Replacements in an antibody Fv against ribosomal protein bS16

The target was small ribosomal subunit protein bS16: MVKLRLKRFGRRNRSHYRITAVDGRRPRDSRVLEELGWYDPRAKTADQQVSLNRERIEHWLSVGAQPSDTLRNLLVRHGIVVRNK

The starting Fv, with heavy and light chains each numbered sequentially, was: VH: QITLKESGPTLVKPTQTLTLTCTFSGFSDLNSYIIDSWIRQPPGKALEWLASIYLNDDKDYNPSLKSRLTVTKDTSKNQVVLTMTNMDPVDTATYYCARDKFGSFAYWGQGTLVTVSS VL: DIQMTQSPSSLSTSVGDRVTITCRASQDIDDDLAWYQQKPGKAPKLLIYDASNLQSGVASRFSGSGSGTDFTFTISSLQPEDVATYFCQQSGDTPPTFGQGTKLEIK

This is the structural model for those sequences.
């Protein structure tokens, strides 16, 4: 099962996040299948806060990928429909 | 496809200030948070990271060199500039700029050899 | 700073052989490790990111594995064009640091 996750990067006190599709069939050994964007929760302007590859995100959602709760909220806030299973 | 090119002097005298410019052309991965870095390699030695500059203009410096380094960017010219003060012959190295892809340096310039000697 | 220790420092082997290079981090870096190839007079080329992910355009004979502190880079069947120096690099903590390199030669 593919999962959509936020993976942290950057300085430990200025976290930035990458949005990834990962193979969730192995615990903790999840390979990144695709990079889907990024999220900077501390960005000064809204246009520097998030970048989403909507087409690829919607593709993964359409084939049953499950976003984390935090990512689901971010996607919904930006107008991406996330269906329950 | 993105291309990076370093420019600046190839010979610098001890105590002088080195200024290097990295010019970006083309397009990189649209999904990557932009972080641009300077890395050097003395002849026959390991690579050494110098500085990085983030999309949000945050900056990180190698702690051992922090007092000598300044990194800035000019997004209108697609340039990142490194300044390194008080050059010494031990600073002789090939200097690279690179674009970071989430902690890995995915795109590199060709490098420029900077020799520091009298 | 996190020290990266590579083994071996040099390696001489034959075309078609399997090549294994290891990298050890001085503290846990999860999977925040990359592998690079560098030929003389050239910039490094990224081969592997996040310990095991093959960079776009890189031949499938290259692979990586490991997590935590111990990492392995493998060339499944050595080709003549693979003569180069190979480096690991960690991004688990600032500053990012590089291994000393492994010089790979053909007998």
């Amino acid at each position: 099962m593919v999962k959509l996750r936020l993976k942290r990067f950057g300085r430990r006190n200025r976290s930035h996040y990458r949005i990834t599709a990962v193979d969730g069939r192995r615990p903790r050994d999840s390979r990144v299948l695709e990079e889907l964007g990024w999220y900077d929760p501390r960005a000064k302007t809204a246009d520097q806060q998030v970048s989403l590859n909507r087409e690829r995100i919607e593709h993964w959602l359409s084939v049953g990928a499950q976003p984390s709760d935090t990512l689901r909220n971010l996607l919904v806030r930006h107008g991406i429909v996330v269906r329950n299973k | 496809q993105i291309t990076l090119k370093e420019s600046g002097p190839t010979l610098v005298k001890p105590t002088q200030t080195l200024t290097l410019t990295c010019t970006f052309s083309g397009f990189s991965d649209l999904n990557s948070y932009i972080i641009d870095s300077w890395i050097r390699q003395p002849p026959g030695k390991a690579l050494e990271w110098l500085a990085s500059i983030y999309l949000n203009d945050d900056k990180d410096y190698n702690p051992s060199l922090k007092s000598r380094l300044t990194v800035t960017k000019d997004t209108s010219k697609n340039q990142v500039v490194l300044t390194m003060t008080n050059m010494d012959p031990v600073d002789t190295a090939t200097y690279y700029c690179a674009r970071d892809k989430f902690g890995s340096f995915a795109y590199w310039g060709q490098g420029t050899l900077v020799t520091v000697s009298s | 700073d996190i020290q990266m220790t590579q083994s071996p420092s040099s390696l001489s082997t034959s075309v078609g052989d399997r090549v294994t290079i290891t990298c050890r981090a001085s503290q846990d870096i999860d999977d925040d490790l990359a592998w690079y190839q560098q030929k003389p007079g050239k910039a490094p080329k990224l081969l592997i990111y996040d310990a095991s992910n093959l960079q776009s355009g890189v031949a499938s004979r290259f692979s990586g594995s490991g997590s935590g502190t111990d990492f392995t880079f493998t060339i499944s069947s050595l080709q003549p064009e693979d003569v180069a120096t190979y480096f690991c690099q960690q991004s688990g903590d600032t500053p990012p640091t590089f291994g000393q390199g492994t010089k790979l030669e053909i007998k």

All structures and effects reported here came from computed predictions of the interface, not from measurements.

Heavy N56S, in CDR-H2, outperformed the starting design in silico and became the current lead. The asparagine had formed a hydrogen bond with D40 in a target loop, whereas the serine only grazed target Q48. The contacts did not explain why giving up that bond helped, although a smaller, uncharged side chain may have fitted more easily.

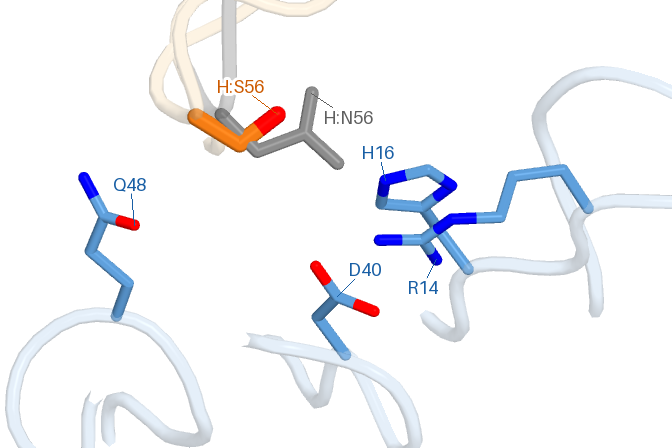
Heavy N56S, with the old side chain in gray, the new one in orange and target R14, H16, D40 and Q48 in blue. Throughout, dashed lines are the polar contacts of just the one model drawn; the description keeps to bonds found in a majority of the models.

Heavy G103S, in CDR-H3, left predicted affinity about where it was. The glycine had made no consistent contact, and the serine merely brushed target F9 and G10. Light N53 also settled against target V32, with no evident benefit, and the current lead was retained.

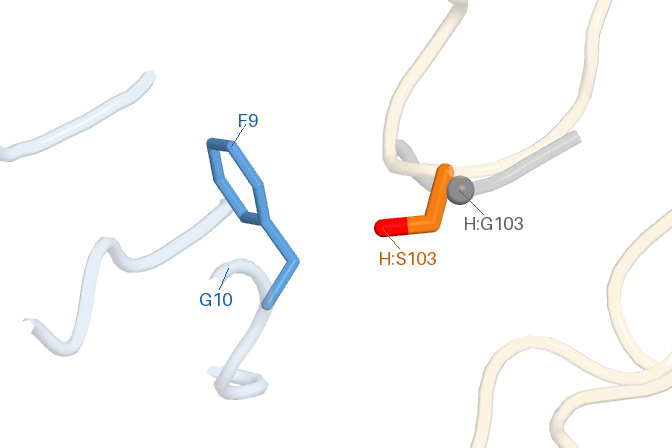
Heavy G103S beside target F9 and G10.

With light G92D, in CDR-L3, predicted affinity rose, and the replacement was carried forward. The glycine had lain at the edge of contact with target R8 and R12. The aspartate formed salt bridges with both and a backbone hydrogen bond to R8, while neighboring light D93 gained a hydrogen bond to the target R12 backbone. Supplying a carboxylate to these positively charged side chains probably accounted for the gain.

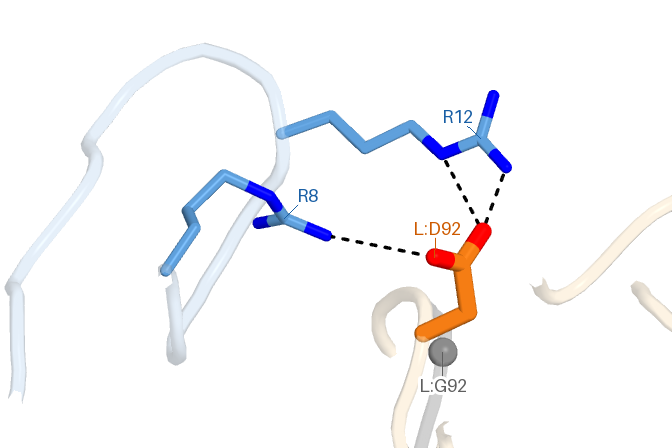
Light G92D with target R8 and R12.

Heavy L30S + S56D, in CDR-H1 and CDR-H2, underperformed the current lead in silico by a wide margin and was dropped. Heavy S30 just reached target S51, where the leucine had made no steady contact. Heavy D56 exchanged the serine's faint contact with target Q48 for a salt bridge to target R14, but also sat close to the like charge of target D40. Elsewhere, heavy K59 and light D32 gained polar contacts, while light N53 and D93 lost their hydrogen bonds to the target backbone. Repulsion from target D40 was a plausible cause, though this variant alone could not separate the two replacements.

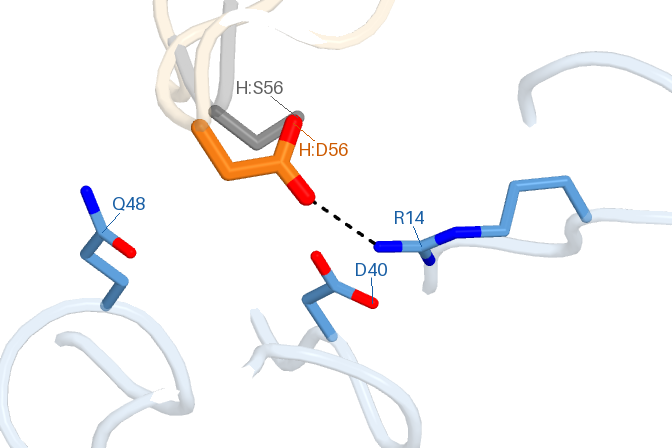
Heavy S56D among target R14, D40 and Q48.

Predicted affinity fell with heavy Y33T + light N53L, and neither replacement was kept. In CDR-H1, the tyrosine had rested against target F9, H16 and W38 and hydrogen-bonded to H16, contacts that the short threonine did not maintain. In CDR-L2, the asparagine had lain against target V32 and hydrogen-bonded to its backbone, whereas the nonpolar leucine only skimmed target S30, R31 and V32. Light D32 also switched its salt bridge from target K7 to R8. Either the lost aromatic packing or the lost hydrogen bonds could have contributed.

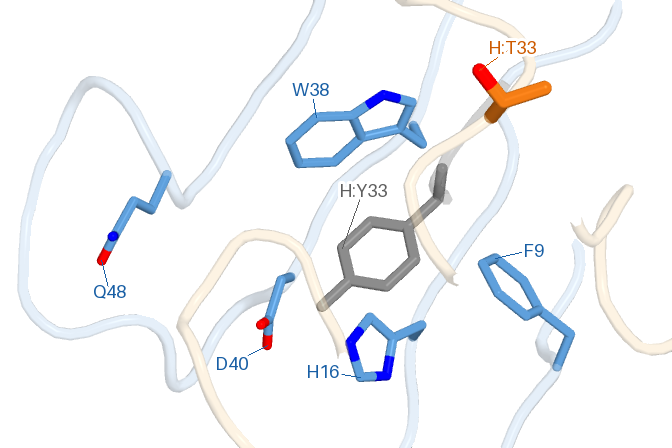
Heavy Y33T with target F9, H16, W38, D40 and Q48.

Heavy L30S alone performed about as well as the current lead in silico and was not adopted. Neither leucine nor serine engaged the target consistently, and the loss of a salt bridge between light D50 and target K7 carried no apparent cost. This result pointed to heavy S56D, alone or through the pairing, as the likely source of the earlier large fall.

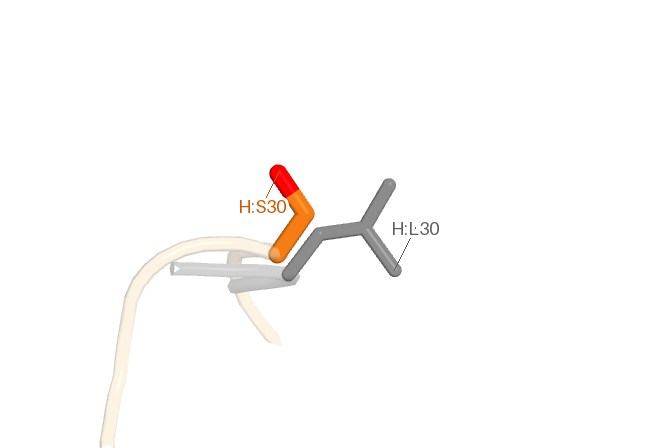
Heavy L30S, with no target residue near enough to be drawn.

Heavy N31A, in CDR-H1, made no appreciable difference to predicted affinity, so the asparagine stayed. Its hydrogen bond to the backbone of E35, in a target strand, gave way to packing of the alanine against the same residue. The bond was apparently either dispensable or offset by the new contact.

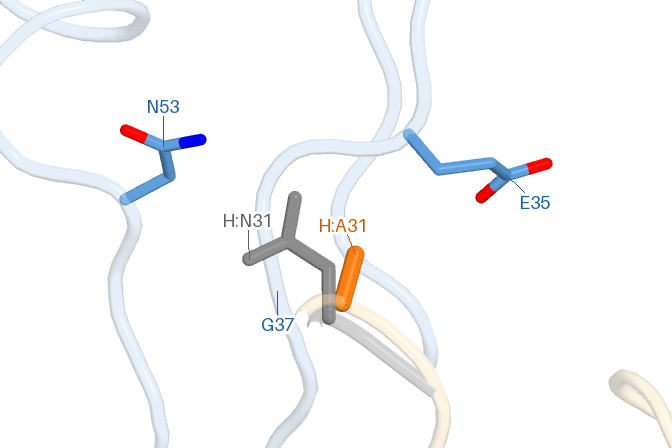
Heavy N31A near target E35, G37 and N53.

The CDR-L3 variant light D93S underperformed in silico and was set aside. The aspartate had leaned on target R12 and hydrogen-bonded to its backbone, but the serine held no lasting contact. Light D92 also lost its salt bridge to that arginine, and a new backbone hydrogen bond from heavy K59 to target R11 did not compensate. The adjacent aspartates therefore seemed to cooperate in holding this basic loop.

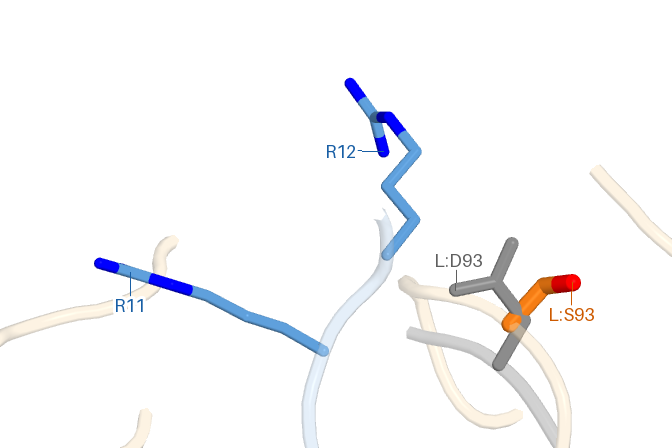
Light D93S beside target R11 and R12.

For heavy N31S, predicted affinity was essentially unchanged, and the current lead stood. The serine gave up the hydrogen bond to the target E35 backbone and made only glancing contact with target E35, G37 and W38. Together with the alanine variant, this suggested that the asparagine contributed little.

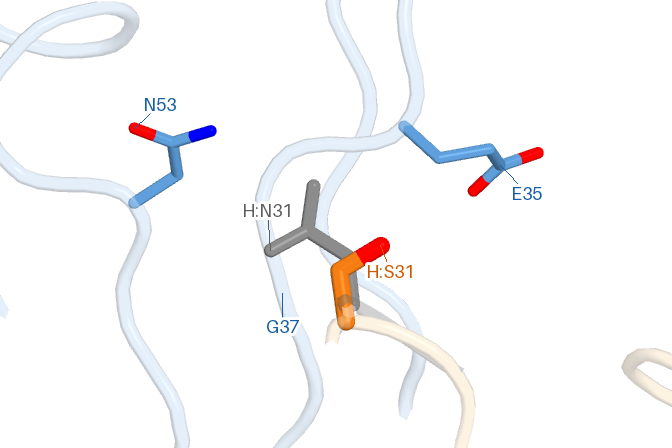
Heavy N31S near target E35, G37 and N53.

Light D50Y + D93W lowered predicted affinity sharply and was discarded. Light D50, in CDR-L2, had formed salt bridges with target K7 and R18, and light D93 had held target R12. The variant could not be placed on the target with confidence, so its new contacts were unknown. Exchanging carboxylates for bulky aromatic rings presumably suited this basic surface poorly, but the share of each replacement was unresolved.

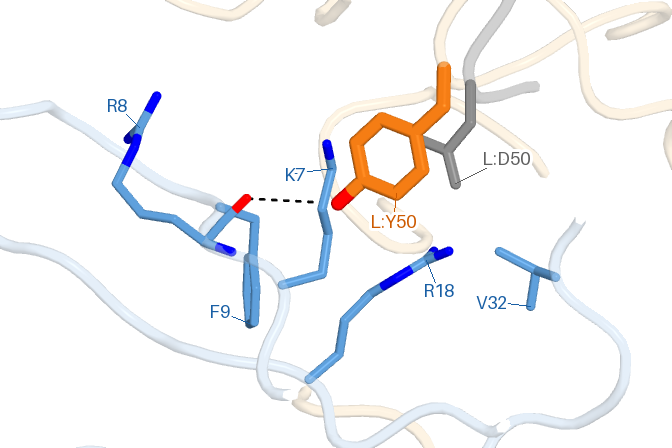
Light D50Y with target K7, R8, F9, R18 and V32.

Light P96Y, in CDR-L3, outperformed the current lead in silico and took its place. The proline had made no regular contact, and the tyrosine reached only the fringe of target G10 and R11. Nearby, light T94 came to rest against target R11, while light D50 lost its salt bridge to target K7. Since the tyrosine touched so little, the benefit may have been indirect, with removal of the rigid proline letting the loop adjust.

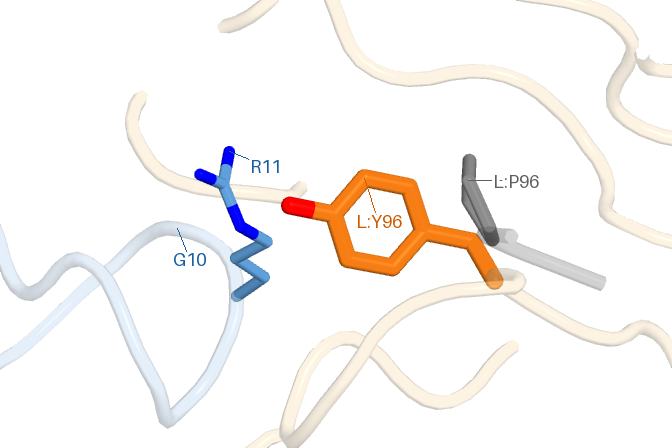
Light P96Y next to target G10 and R11.

Predicted affinity held level with heavy D60E, in CDR-H2, and the replacement was not retained. Both acids formed a salt bridge with target R11, and the longer glutamate also packed against it. The shared negative charge seemed to matter more than side-chain length.

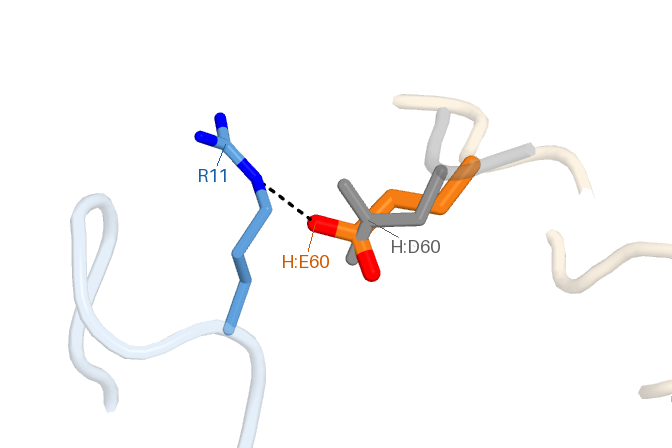
Heavy D60E with target R11.

Heavy F102T + G103S, in CDR-H3, raised predicted affinity, and this variant became the current lead. The phenylalanine had packed against target F9, R18 and E35, whereas the threonine scarcely met R18 and E35. The serine, replacing a glycine without steady contacts, hydrogen-bonded to target R18, whose salt bridge passed from light D50 to heavy D100. Heavy G103S alone had been neutral in an earlier lead, so removing the ring may have opened room for polar contacts around the arginine. Heavy F102T was not tested alone, however, and the gain could be assigned only to the pair.

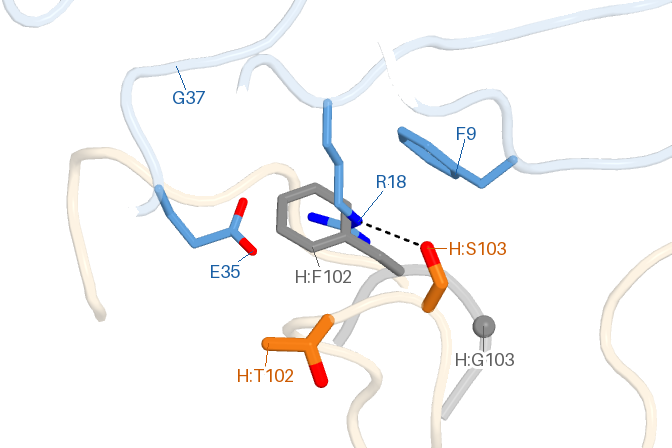
Heavy F102T + G103S with target F9, R18, E35 and G37.

With heavy I35W, in CDR-H1, predicted affinity fell, and the isoleucine was kept. Both side chains lay against target F9. In the variant, however, heavy Y33 lost its packing on target F9, H16 and W38, and heavy I34 instead met target F9, R18 and W38. The large indole appeared to have shifted the loop and displaced the tyrosine.

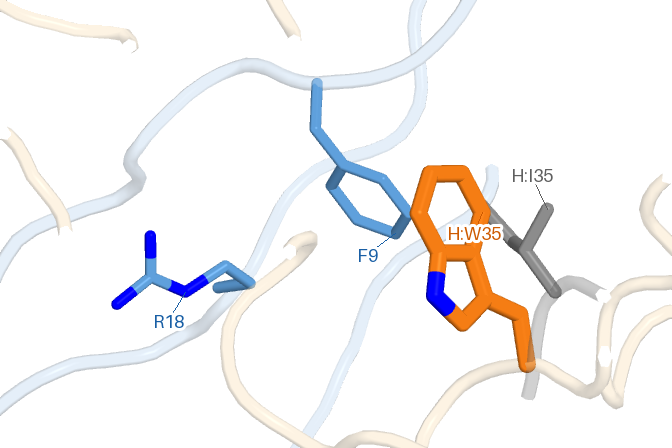
Heavy I35W beside target F9 and R18.

Heavy Y54L, in CDR-H2, underperformed greatly in silico and was not carried forward. The leucine contacted target H16, as the tyrosine had. Yet heavy Y33 again came away from target F9, H16 and W38, while heavy I34 moved onto F9 and W38 and heavy T102 onto target R18. The ring of heavy Y54 may have supported the neighboring aromatic packing, although the contacts did not explain why this fall exceeded that of heavy I35W.

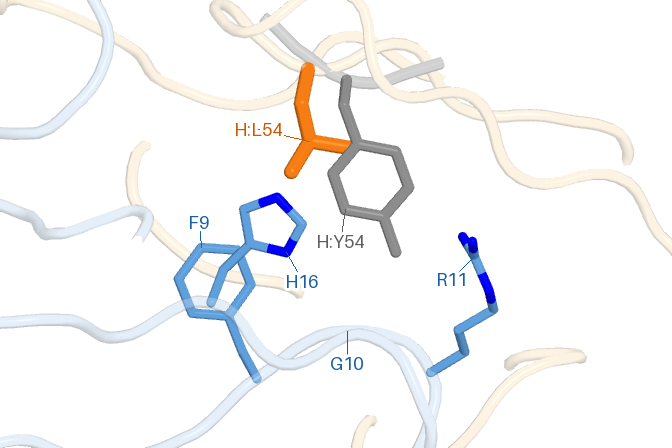
Heavy Y54L with target F9, G10, R11 and H16.

Heavy Y33Q reduced predicted affinity, leaving the current lead in place. The tyrosine had packed against target F9, H16 and W38 and made a backbone hydrogen bond to target R18, whereas the glutamine had no persistent contact. Target R18 gained packing from heavy T102, and its salt bridge returned from heavy D100 to light D50. Consistent with the earlier variant containing heavy Y33T, this single replacement suggested that a polar side chain without a ring served the aromatic patch poorly.

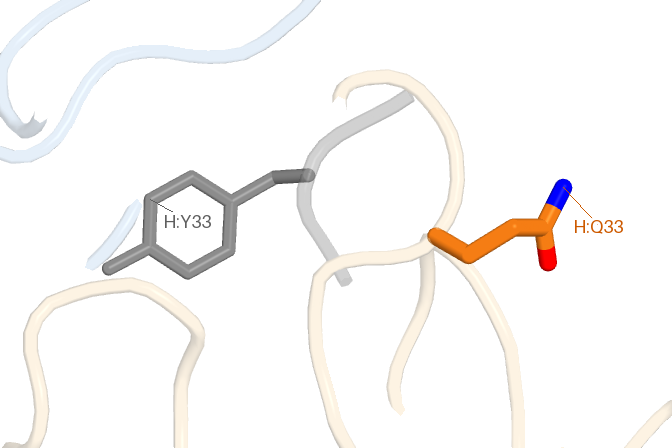
Heavy Y33Q, with the old binder laid onto the new pose and no target residue near enough to be drawn.

Predicted affinity fell steeply with heavy Y33F + D60K, and the pair was rejected. No reliable placement emerged, so the fate of the aromatic packing at heavy position 33 could not be read. Phenylalanine kept the ring but lacked the hydroxyl, while lysine put a positive charge where heavy D60 had paired with target R11. Charge reversal was a chemically plausible cause, but neither replacement was tested separately.

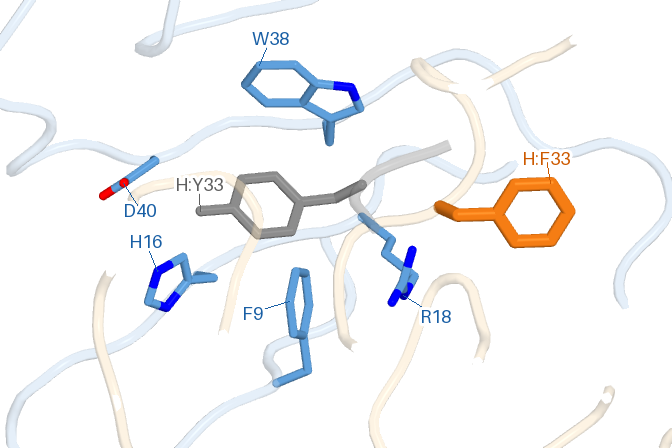
Heavy Y33F, with the variant laid onto the earlier design's pose, beside target F9, H16, R18, W38 and D40.

The best design overall carried heavy N56S + F102T + G103S and light G92D + P96Y. It far outperformed the starting design in silico, and its interface was modelled with confidence.

Its sequence was: VH: QITLKESGPTLVKPTQTLTLTCTFSGFSDLNSYIIDSWIRQPPGKALEWLASIYLSDDKDYNPSLKSRLTVTKDTSKNQVVLTMTNMDPVDTATYYCARDKTSSFAYWGQGTLVTVSS VL: DIQMTQSPSSLSTSVGDRVTITCRASQDIDDDLAWYQQKPGKAPKLLIYDASNLQSGVASRFSGSGSGTDFTFTISSLQPEDVATYFCQQSDDTPYTFGQGTKLEIK

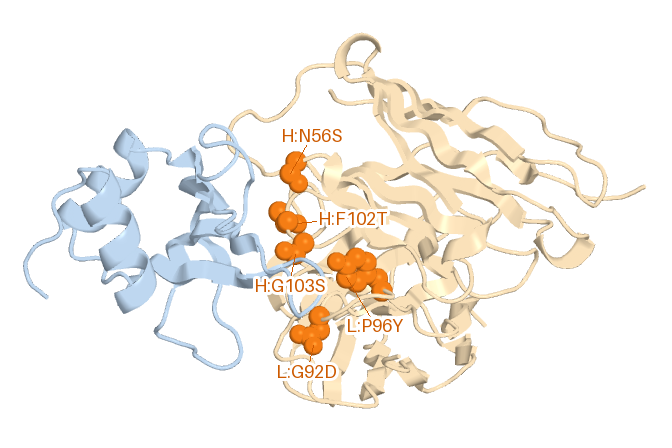
The whole final complex, with the target in pale blue, the binder in pale orange and the side chains that differ from the start as orange spheres.

Taken together, the predictions favored a binder that met the target's aromatic patch with aromatic and aliphatic side chains, and its basic residues with acids. Heavy Y33 lay against target F9, H16 and W38, supported by heavy I35 on F9, heavy Y54 on H16 and heavy L55 on W38. Tyrosine was preferred at heavy positions 33 and 54, and isoleucine over tryptophan at heavy 35. Aspartates were favored at light 92 and 93, facing target R8 and R12, and either acid served at heavy 60, opposite target R11. The final model also paired heavy D58 with target R14, heavy D100 with target R18, and light D31, D32 and D50 with target K7, and bonded light N53 to the target V32 backbone, though none of these was tested singly.

Small polar side chains were favored at heavy 56 and, as a pair, at heavy 102 and 103 near target R18. Tyrosine was preferred to proline at light 96, while heavy 30 and 31 tolerated the small residues tried. The predictions argued against replacements that removed or dislodged the heavy Y33 ring or loosened the hold on target R12. Less directly, through paired replacements, they also argued against an acid beside target D40, a base opposite target R11, and bulky rings in place of the light-chain aspartates.